User: The target is the hydrogenase maturation nickel metallochaperone HypA from an unclassified Candidatus Omnitrophota, possibly just one domain of it: MHDIHILKNIFKYLQEQEDQACRKLKKVHFSISEFGNFNQEHFLEHYRHAVRATRFQGLEIAVKTIPFGPELEITGLEFAGQTSKEE

The starting design is a 92-residue minibinder: GLNSKNSIEAEFEYGGGKYRLILRNPKKEIKEETLKKFDEIAKLGKELEKTKSRKKQRELFKKIYKLRREIEEEFEKENPDFYMIFVREPLQ

The two are predicted to dock like this:
Amino acid sequence: MHDIHILKNIFKYLQEQEDQACRKLKKVHFSISEFGNFNQEHFLEHYRHAVRATRFQGLEIAVKTIPFGPELEITGLEFAGQTSKEE
Amino acid sequence: GLNSKNSIEAEFEYGGGKYRLILRNPKKEIKEETLKKFDEIAKLGKELEKTKSRKKQRELFKKIYKLRREIEEEFEKENPDFYMIFVREPLQ
Repeated sequence: MHDIHILKNIFKYLQEQEDQACRKLKKVHFSISEFGNFNQEHFLEHYRHAVRATRFQGLEIAVKTIPFGPELEITGLEFAGQTSKEE
Repeated sequence: GLNSKNSIEAEFEYGGGKYRLILRNPKKEIKEETLKKFDEIAKLGKELEKTKSRKKQRELFKKIYKLRREIEEEFEKENPDFYMIFVREPLQ
């Protein structure tokens, strides 16, 4: 399965979420399905290369592997100012 | 919000979670063929909810992934600003 498009989709979604919230993202949570052709190590390798050219360079991410589910999904967004220390 | 006017969704529940496949920023009229693919994804997702067999669940997810890729290929060439993403409810 060819997943180069998924990184593009991730960054466009994240950009829209920041613009809508008028706040910077602090952390994004992902999950990856074990049964797909796409694993955590492969995702992280491609993400690290792709993110350097985006506004999200330096954004913290967390990735969790799940037994079944969408090949890749966003499961959580944390914005700056959602914790008392990050303002 | 933004989600209601500039997007199309297929929604399904699986494993106690709610998943949405979102197409955003369609700069052109959505073809009937594409709408049928979203409807089929939603139908396959509902079938996932009823299915306990891991073998059948894998078959259903493979069909969902294929349909998503077909939609992505259609829109990527004609609407470079679109995106499609699976999203789950925000972290609790």

Where does it sit?

Model: Its third strand pairs with the target strand around Ile74 and lies against the target helix bearing Asn9, Lys12, Tyr13 and Glu16. Its second helix covers target Phe35 and the loop from Phe68 to Glu71. All structures and binding outcomes here are computed, and none is measured.

Each candidate is compared with the baseline, the best design so far. Residues belong to the binder unless marked as the target's.

User: Is p.Glu13Ile/p.Phe86Trp a help, a hindrance, or neither? Glu13 has no steady contact. Phe86, in the third strand, rests on target Pro70 and Glu73 and pairs backbones with Ile74.

Model: A predicted help, so this becomes the baseline. Ile13 stays out of the interface, and Trp86 keeps the same partners. Its broader ring may cover them better, though the two replacements aren't separated.

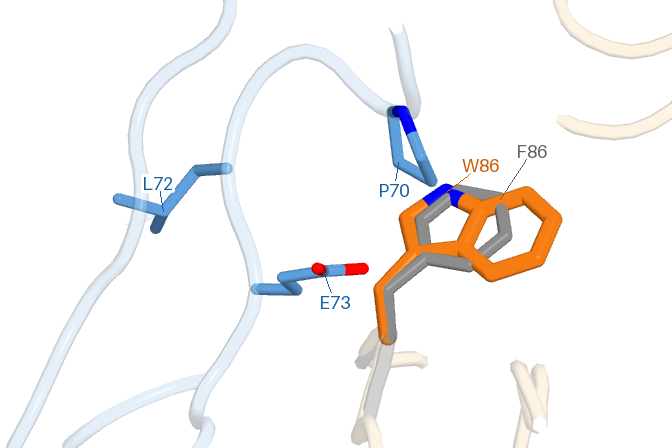
p.Phe86Trp beside target Pro70, Leu72 and Glu73, with the old side chain gray, the new one orange and target residues blue. Only one of the repeated predictions is pictured each time, with dashes for its possible hydrogen bonds; the description keeps to bonds found in a majority of the models.

User: Suppose I introduce p.Arg24Asp/p.Phe82Glu. Second-strand Arg24 forms a salt bridge with target Glu16, and loop residue Phe82 grazes target Lys8, Asn9 and Lys12. What happens?

Model: Predicted binding decreases sharply, and no reliable pose emerges. Aspartate would face Glu16 with a like charge, while losing Phe82 might unsettle the loop.

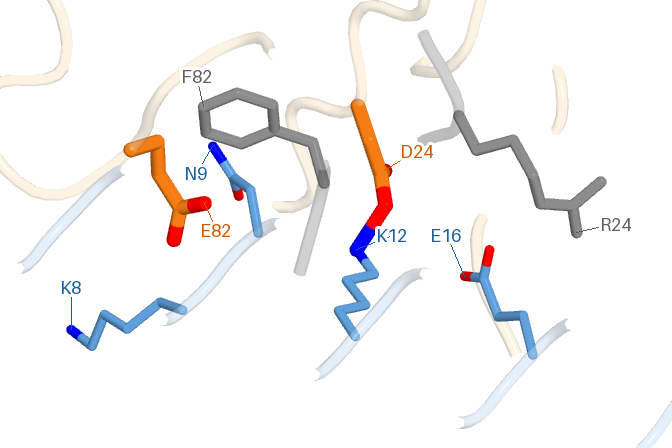
p.Arg24Asp/p.Phe82Glu with target Lys8, Asn9, Lys12 and Glu16.

User: Is binding better or worse after p.Tyr65His/p.Tyr83Ser? Second-helix Tyr65 contacts target Phe35, Pro70 and Glu71, hydrogen-bonding to the Gly69 and Glu71 backbone. Third-strand Tyr83 lies along target Asn9, Lys12, Tyr13 and Glu16, hydrogen-bonding to the last.

Model: Worse, by prediction, with the binder's placement uncertain. Both replacements are shorter and probably cannot combine packing and hydrogen bonding as these tyrosines do.

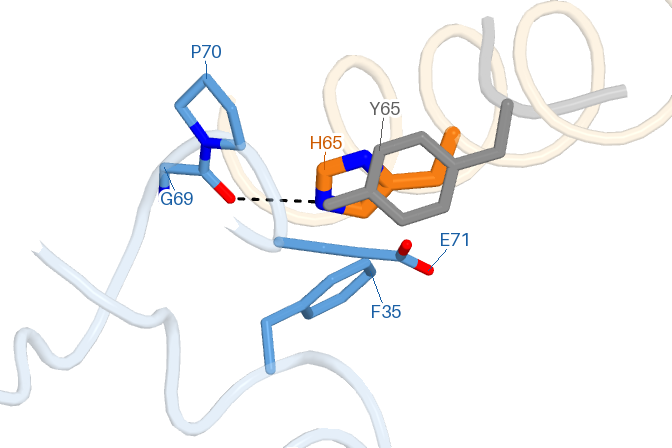
p.Tyr65His with target Phe35, Gly69, Pro70 and Glu71.

User: What's your verdict on p.Ile22Val/p.Glu72Arg? Second-strand Ile22 brushes target Tyr13, and second-helix Glu72 hydrogen-bonds to target Asn9.

Model: A hindrance in the model, which finds no convincing arrangement. Arginine may disrupt that bond, or the smaller valine may loosen the binder's packing.

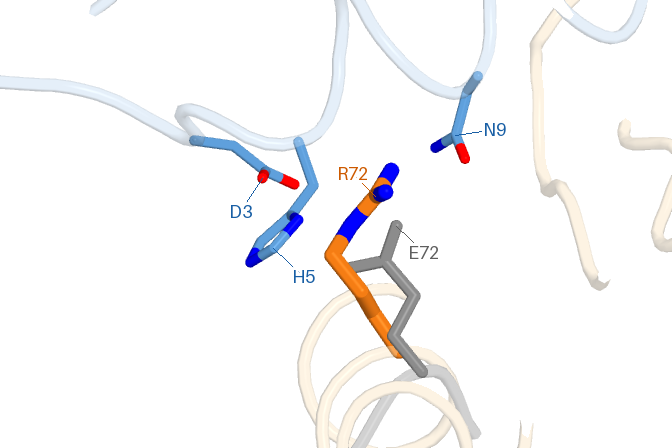
p.Glu72Arg near target Asp3, His5 and Asn9.

User: What happens with p.Arg69Phe/p.Trp86Tyr? Second-helix Arg69 has no lasting contact, while Trp86 covers target Pro70 and Glu73.

Model: Computed binding decreases, and the pose becomes doubtful. Tyrosine offers less ring surface than tryptophan, but Phe69 could also be responsible.

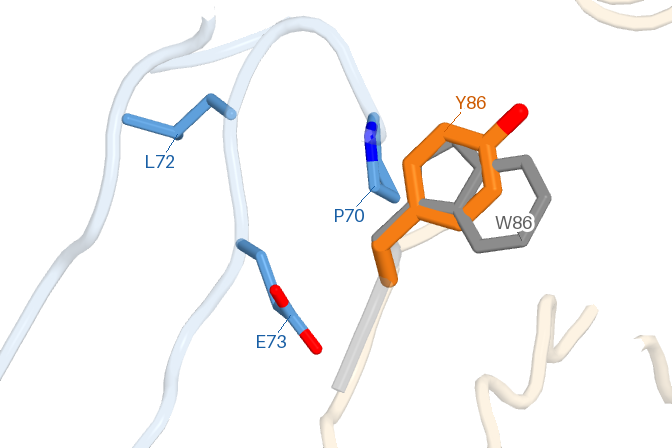
p.Trp86Tyr with target Pro70, Leu72 and Glu73.

User: Would p.Tyr19Gln/p.Lys27Asn bind better or worse? Second-strand Tyr19 also leans on target Pro70 and Glu73, and loop residue Lys27 has no steady partner.

Model: Much better, the prediction says, and both are carried forward. Gln19 only skims those residues, and Asn27 stays clear. The Phe82 backbone gains a hydrogen bond to target Lys12, while Arg68 loses its salt bridge to target Glu71. These contacts don't explain so large a gain, though glutamine might ease crowding near Trp86.

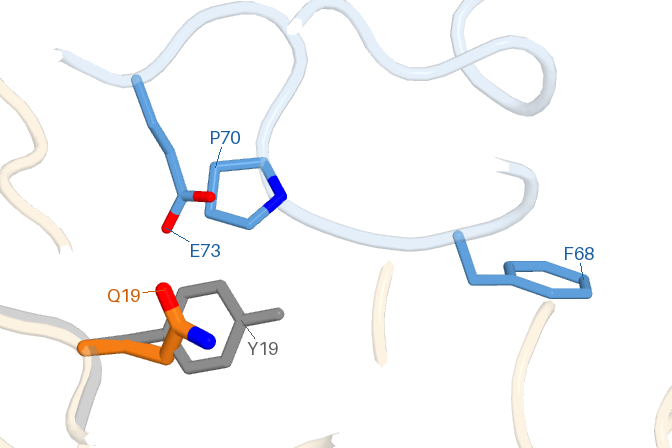
p.Tyr19Gln with target Phe68, Pro70 and Glu73.

User: Does p.Arg54Tyr/p.Tyr83Gln help or hinder? Second-helix Arg54 touches target Phe68, and Tyr83 spans the target helix from Asn9 to Glu16.

Model: It is expected to hinder. Tyr54 keeps Phe68, but Gln83 holds only target Lys12. Arg68 regains its bridge, while Glu72, Pro80 and Phe82 lose hydrogen bonds to the target helix. That suggests the ring at 83 steadies this side.

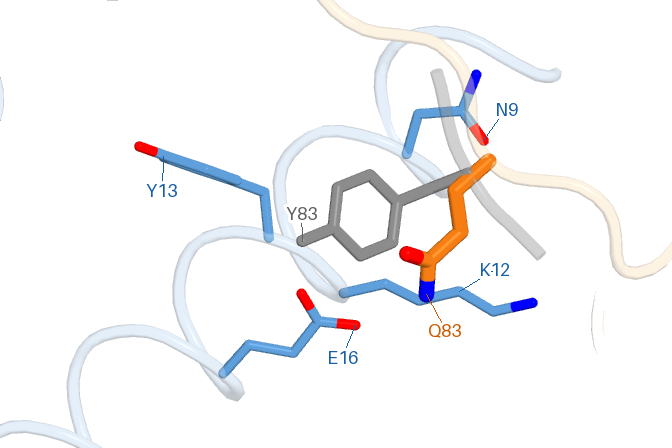
p.Tyr83Gln with target Asn9, Lys12, Tyr13 and Glu16.

User: Say I introduce p.Tyr14Arg/p.Asp81Ser. First-strand Tyr14 sits against target Phe68, and loop residue Asp81 just reaches target Lys12. What happens?

Model: Modelled binding decreases. Arg14 merely grazes target Phe68, Gly69 and Pro70, and Ser81 stays marginal. Gln19 gains contact with target Pro70 and a hydrogen bond to Glu73, but that apparently cannot offset losing an aromatic contact or a negative charge near Lys12.

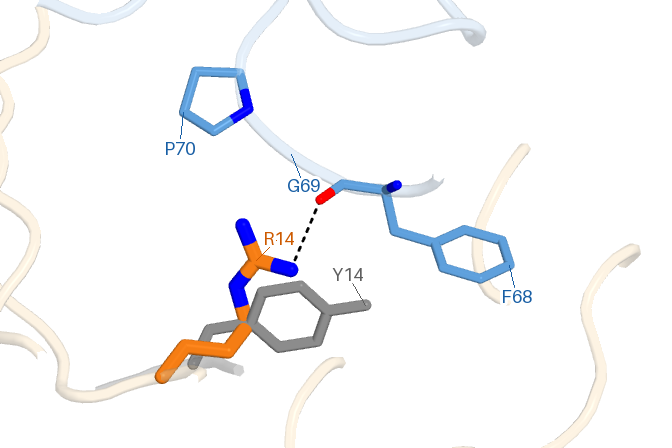
p.Tyr14Arg with target Phe68, Gly69 and Pro70.

User: Better or worse after p.Met84His/p.Trp86Phe? The Met84 backbone, in the third strand, hydrogen-bonds to target Asn9, and Trp86 lies over target Pro70 and Glu73.

Model: Far worse in the prediction, without a trustworthy pose. Phe86 undoes an earlier replacement, and histidine might disturb how the strand sits, even though the bond at 84 comes from the backbone.

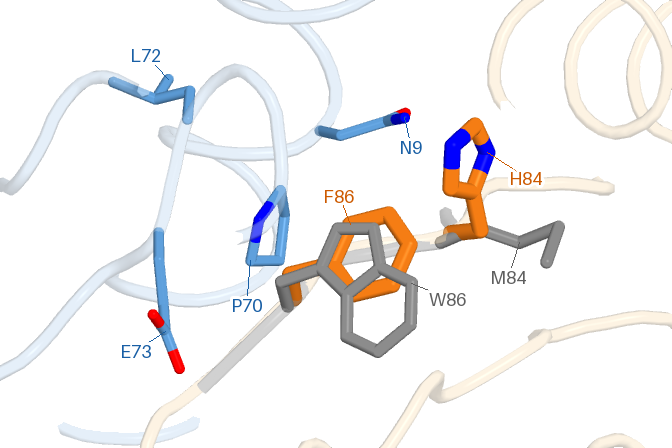
p.Met84His/p.Trp86Phe with target Asn9, Pro70, Leu72 and Glu73.

User: Is p.Arg54Lys/p.Arg88Leu a help or a hindrance? Arg54 meets target Phe68. Third-strand Arg88 contacts target Glu73 and Thr75 and pairs backbones with Ile74.

Model: A computed help, making this the baseline. Lys54 hardly reaches Phe68, while Leu88 keeps the old contacts and adds a backbone hydrogen bond to Glu73. Tyr65 gains target Ser33 and Gly36, and Gln19 settles on target Pro70, although Pro80 and Phe82 lose their bonds to target Lys12. Leucine may seat the paired strands more snugly, but its share isn't isolated.

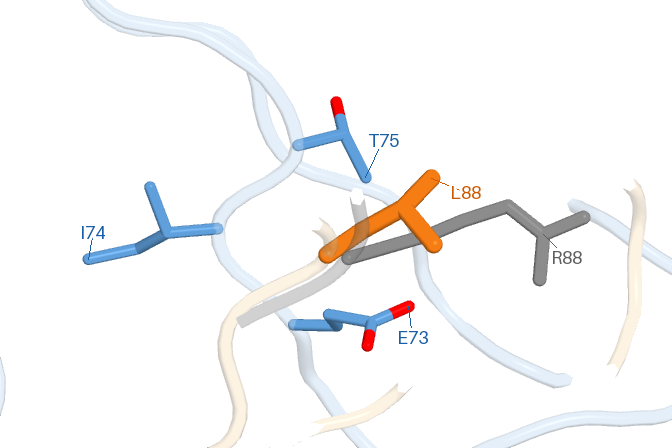
p.Arg88Leu with target Glu73, Ile74 and Thr75.

User: What happens if I introduce p.Tyr83Phe/p.Trp86Phe? Tyr83 lines the target helix and hydrogen-bonds to its Glu16, while Trp86 caps target Pro70 and Glu73.

Model: Predicted binding drops steeply, leaving no dependable pose. Phe83 lacks the hydroxyl for that bond, and Phe86 has a smaller ring. Either loss could matter.

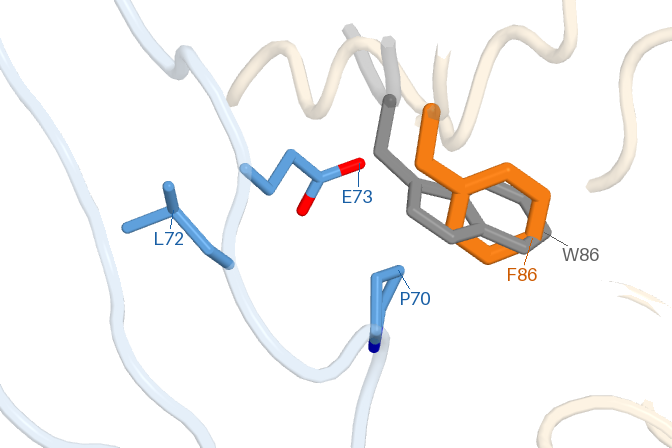
p.Trp86Phe laid onto the baseline's pose, with target Pro70, Leu72 and Glu73.

User: Would binding be better or worse after p.Arg58Trp/p.Pro80Phe? Second-helix Arg58 lies on target Phe35 and Phe68, and the backbone of loop residue Pro80 hydrogen-bonds to target Lys8.

Model: Much worse, as modelled. Trp58 keeps both phenylalanines, but Phe80 loses contact. Phe61 picks up target Pro70, whereas Tyr65 and Leu88 lose their recent gains. Proline's rigidity may shape the loop, or tryptophan's bulk may shift the helix.

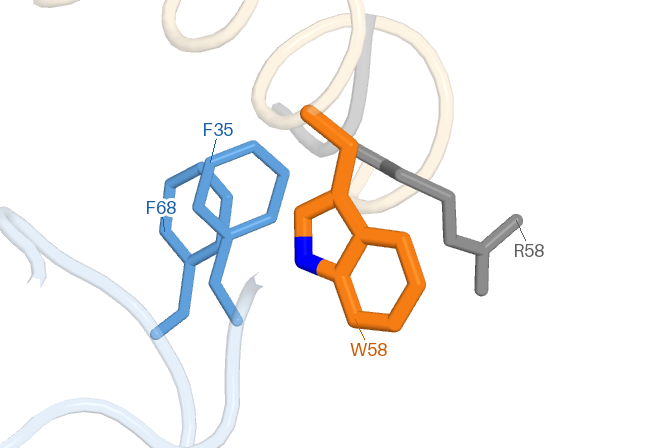
p.Arg58Trp with target Phe35 and Phe68.

User: And your verdict on p.Arg58Glu/p.Arg68Lys? Arg58 has those same partners, and second-helix Arg68 again forms a salt bridge with target Glu71.

Model: Neither, really: predicted binding is similar, and the baseline stands. Glu58 still touches both phenylalanines, Lys68 loses the bridge, and Pro80 bonds to target Lys12 again. Position 58 probably packs through its carbon chain, whatever the charge.

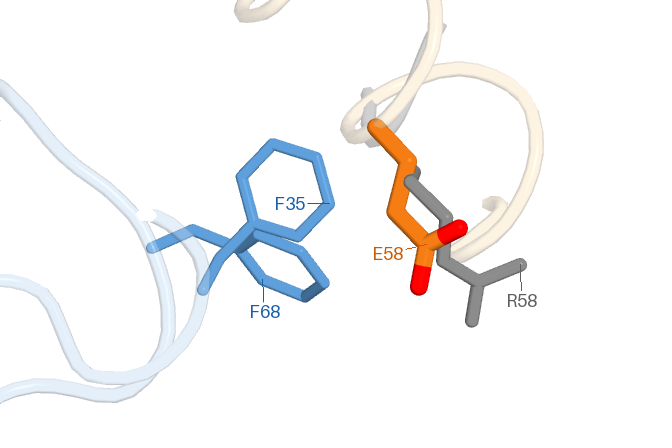
p.Arg58Glu with target Phe35 and Phe68.

User: Suppose I make p.Asp81Gln/p.Trp86Met. Asp81 brushes target Lys12, and Trp86 rests on target Pro70 and Glu73. What happens?

Model: Expected binding falls heavily, and the model cannot place the binder with confidence. Flexible methionine is probably a poor substitute for a broad, flat ring, though losing Asp81's charge may contribute.

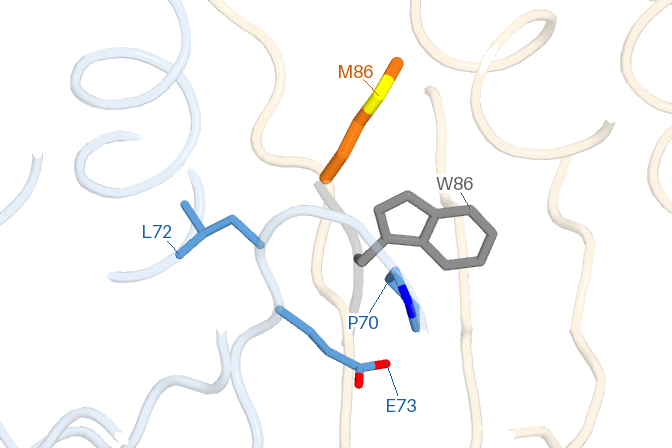
p.Trp86Met laid onto the baseline's pose, with target Pro70, Leu72 and Glu73.

User: Better or worse with p.Phe61Gln/p.Leu88Asp? Second-helix Phe61 nestles against target Phe35, Phe68 and Gly69, and Leu88 against target Glu73 and Thr75.

Model: Far worse, by prediction. Asp88 keeps the backbone bonds but brings a negative charge close to Glu73. Gln61 still meets both phenylalanines and hydrogen-bonds to the Gly69 backbone. Tyr14 and Leu48 gain contacts on the target loop, while Arg58 and Tyr65 lose some of theirs. Repulsion and the missing ring are both plausible causes.

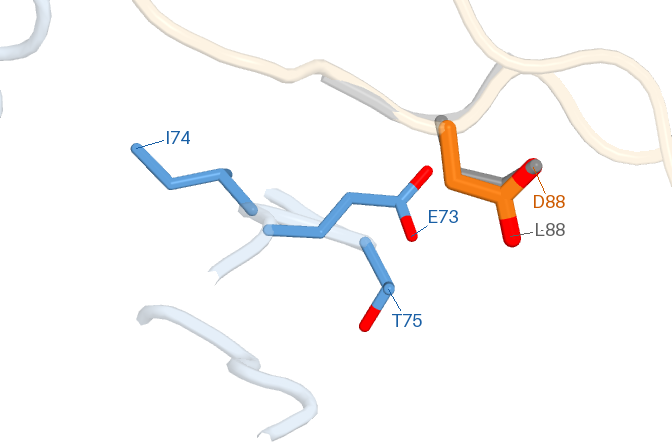
p.Leu88Asp with target Glu73, Ile74 and Thr75.

User: Does p.Lys54Tyr/p.Tyr83Thr help, hinder, or neither? Lys54 skims target Phe68, and Tyr83 engages target Asn9, Lys12, Tyr13 and Glu16.

Model: It is a large predicted hindrance. Tyr54 makes fuller contact with Phe68, but Thr83 reaches only Asn9 and Lys12, and Tyr65 slips off target Gly36. Losing Tyr13 and Glu16 is the likelier cause, as with Gln83, although both candidates also carry Tyr54.

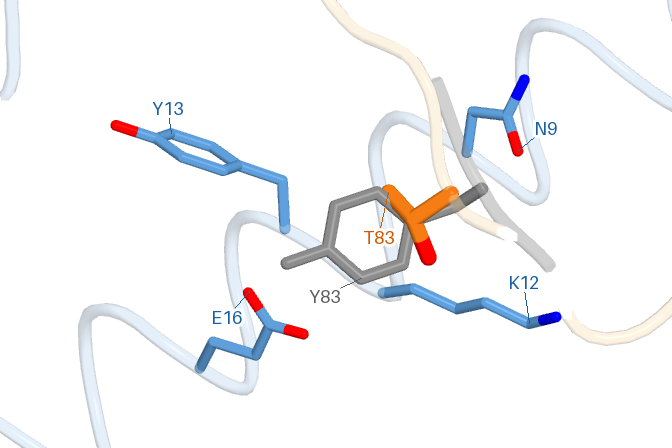
p.Tyr83Thr with target Asn9, Lys12, Tyr13 and Glu16.

User: What happens after p.Ile13Glu/p.Arg68Glu? First-strand Ile13 is away from the target, and Arg68 pairs with target Glu71.

Model: Computed binding stays about the same, so the baseline is unchanged. Glu13 makes no steady contact, and Glu68 sits near the like-charged Glu71. Gln19 leaves target Pro70, while Gln57, Pro80 and Ile85 gain contacts. The bridge seems dispensable, and tolerating Glu13 hints that Trp86 supplied the first gain.

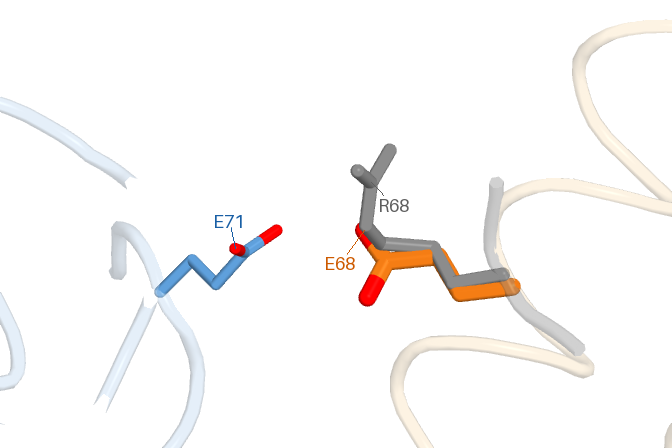
p.Arg68Glu beside target Glu71.

User: Would p.Glu72Ala/p.Val87Gln bind better or worse? Glu72 now sits near the like-charged target Asp3, and third-strand Val87 presses on target Tyr13.

Model: Much worse in the model, with no credible pose. Alanine should relieve any repulsion, so I suspect polar glutamine, which suits a strand and an aromatic neighbor less well than valine. Still, both candidates that replace Glu72 fare poorly.

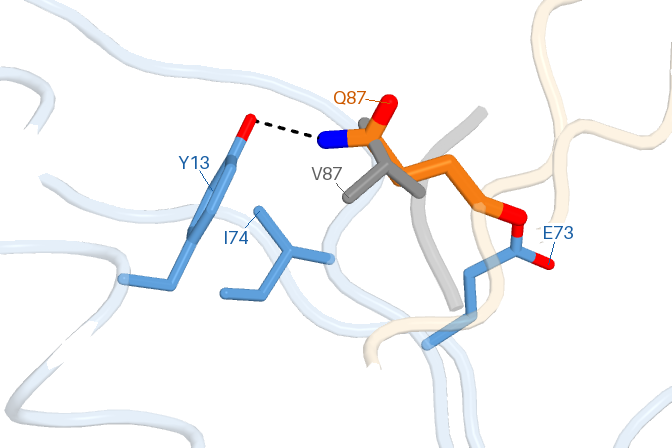
p.Val87Gln with target Tyr13, Glu73 and Ile74.

User: Is p.Ile85Leu/p.Val87Ile a help or a hindrance? Third-strand Ile85 fits against target Ile10, Tyr13 and Ile74, and Val87 against Tyr13.

Model: A strong hindrance, as predicted. Ile87 keeps Tyr13, but Leu85 trades Ile10 and Ile74 for target Asn9. Met84 loses its bond to Asn9, and contacts shift around the target loop. Both replacements are hydrophobic, so exact shape probably matters here.

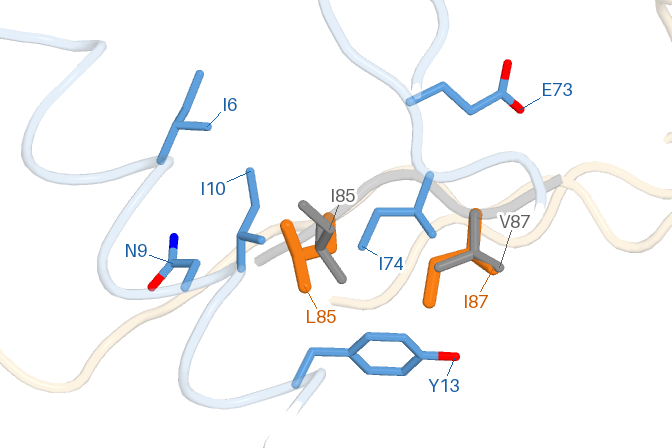
p.Ile85Leu/p.Val87Ile with target Ile6, Asn9, Ile10, Tyr13, Glu73 and Ile74.

User: Which design is best overall?

Model: The one carrying p.Glu13Ile/p.Tyr19Gln/p.Lys27Asn/p.Arg54Lys/p.Phe86Trp/p.Arg88Leu. It has a confidently modelled interface and is predicted to bind far better than the start: GLNSKNSIEAEFIYGGGKQRLILRNPNKEIKEETLKKFDEIAKLGKELEKTKSKKKQRELFKKIYKLRREIEEEFEKENPDFYMIWVLEPLQ

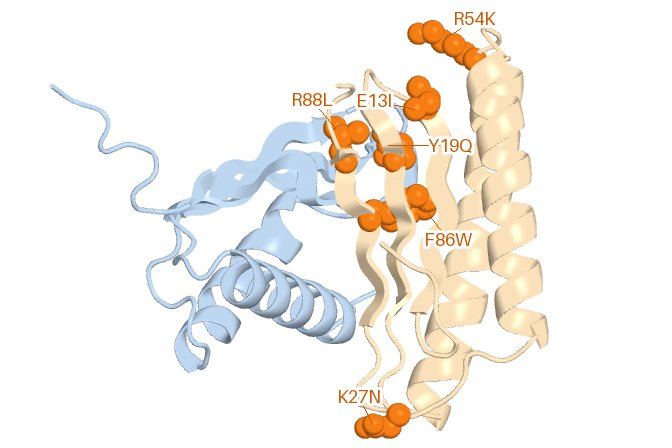
The final complex, with the target pale blue, the binder pale orange and side chains that differ from the start as orange spheres.

User: So what does this target want from a binder?

Model: Replacements come in pairs, so single positions are judged by inference. The predictions favor a strand paired with target Ile74, carrying tyrosine at 83 to span the helix and reach Glu16, compact branched Ile85 and Val87 against Tyr13, broad Trp86 over Pro70 and Glu73, and nonpolar Leu88 beside Thr75.

They also favor aromatic Tyr14, Phe61 and Tyr65 around target Phe35 and the Phe68 loop, Arg24 opposite target Glu16, proline at 80, and glutamine at 19 together with Asn27. Positions 13, 58 and 68 appear tolerant of charge changes.

What they disfavor is shrinking the interface rings, reshaping the side chains at 85 and 87, and placing aspartate at 24 or 88, next to the target's Glu16 or Glu73.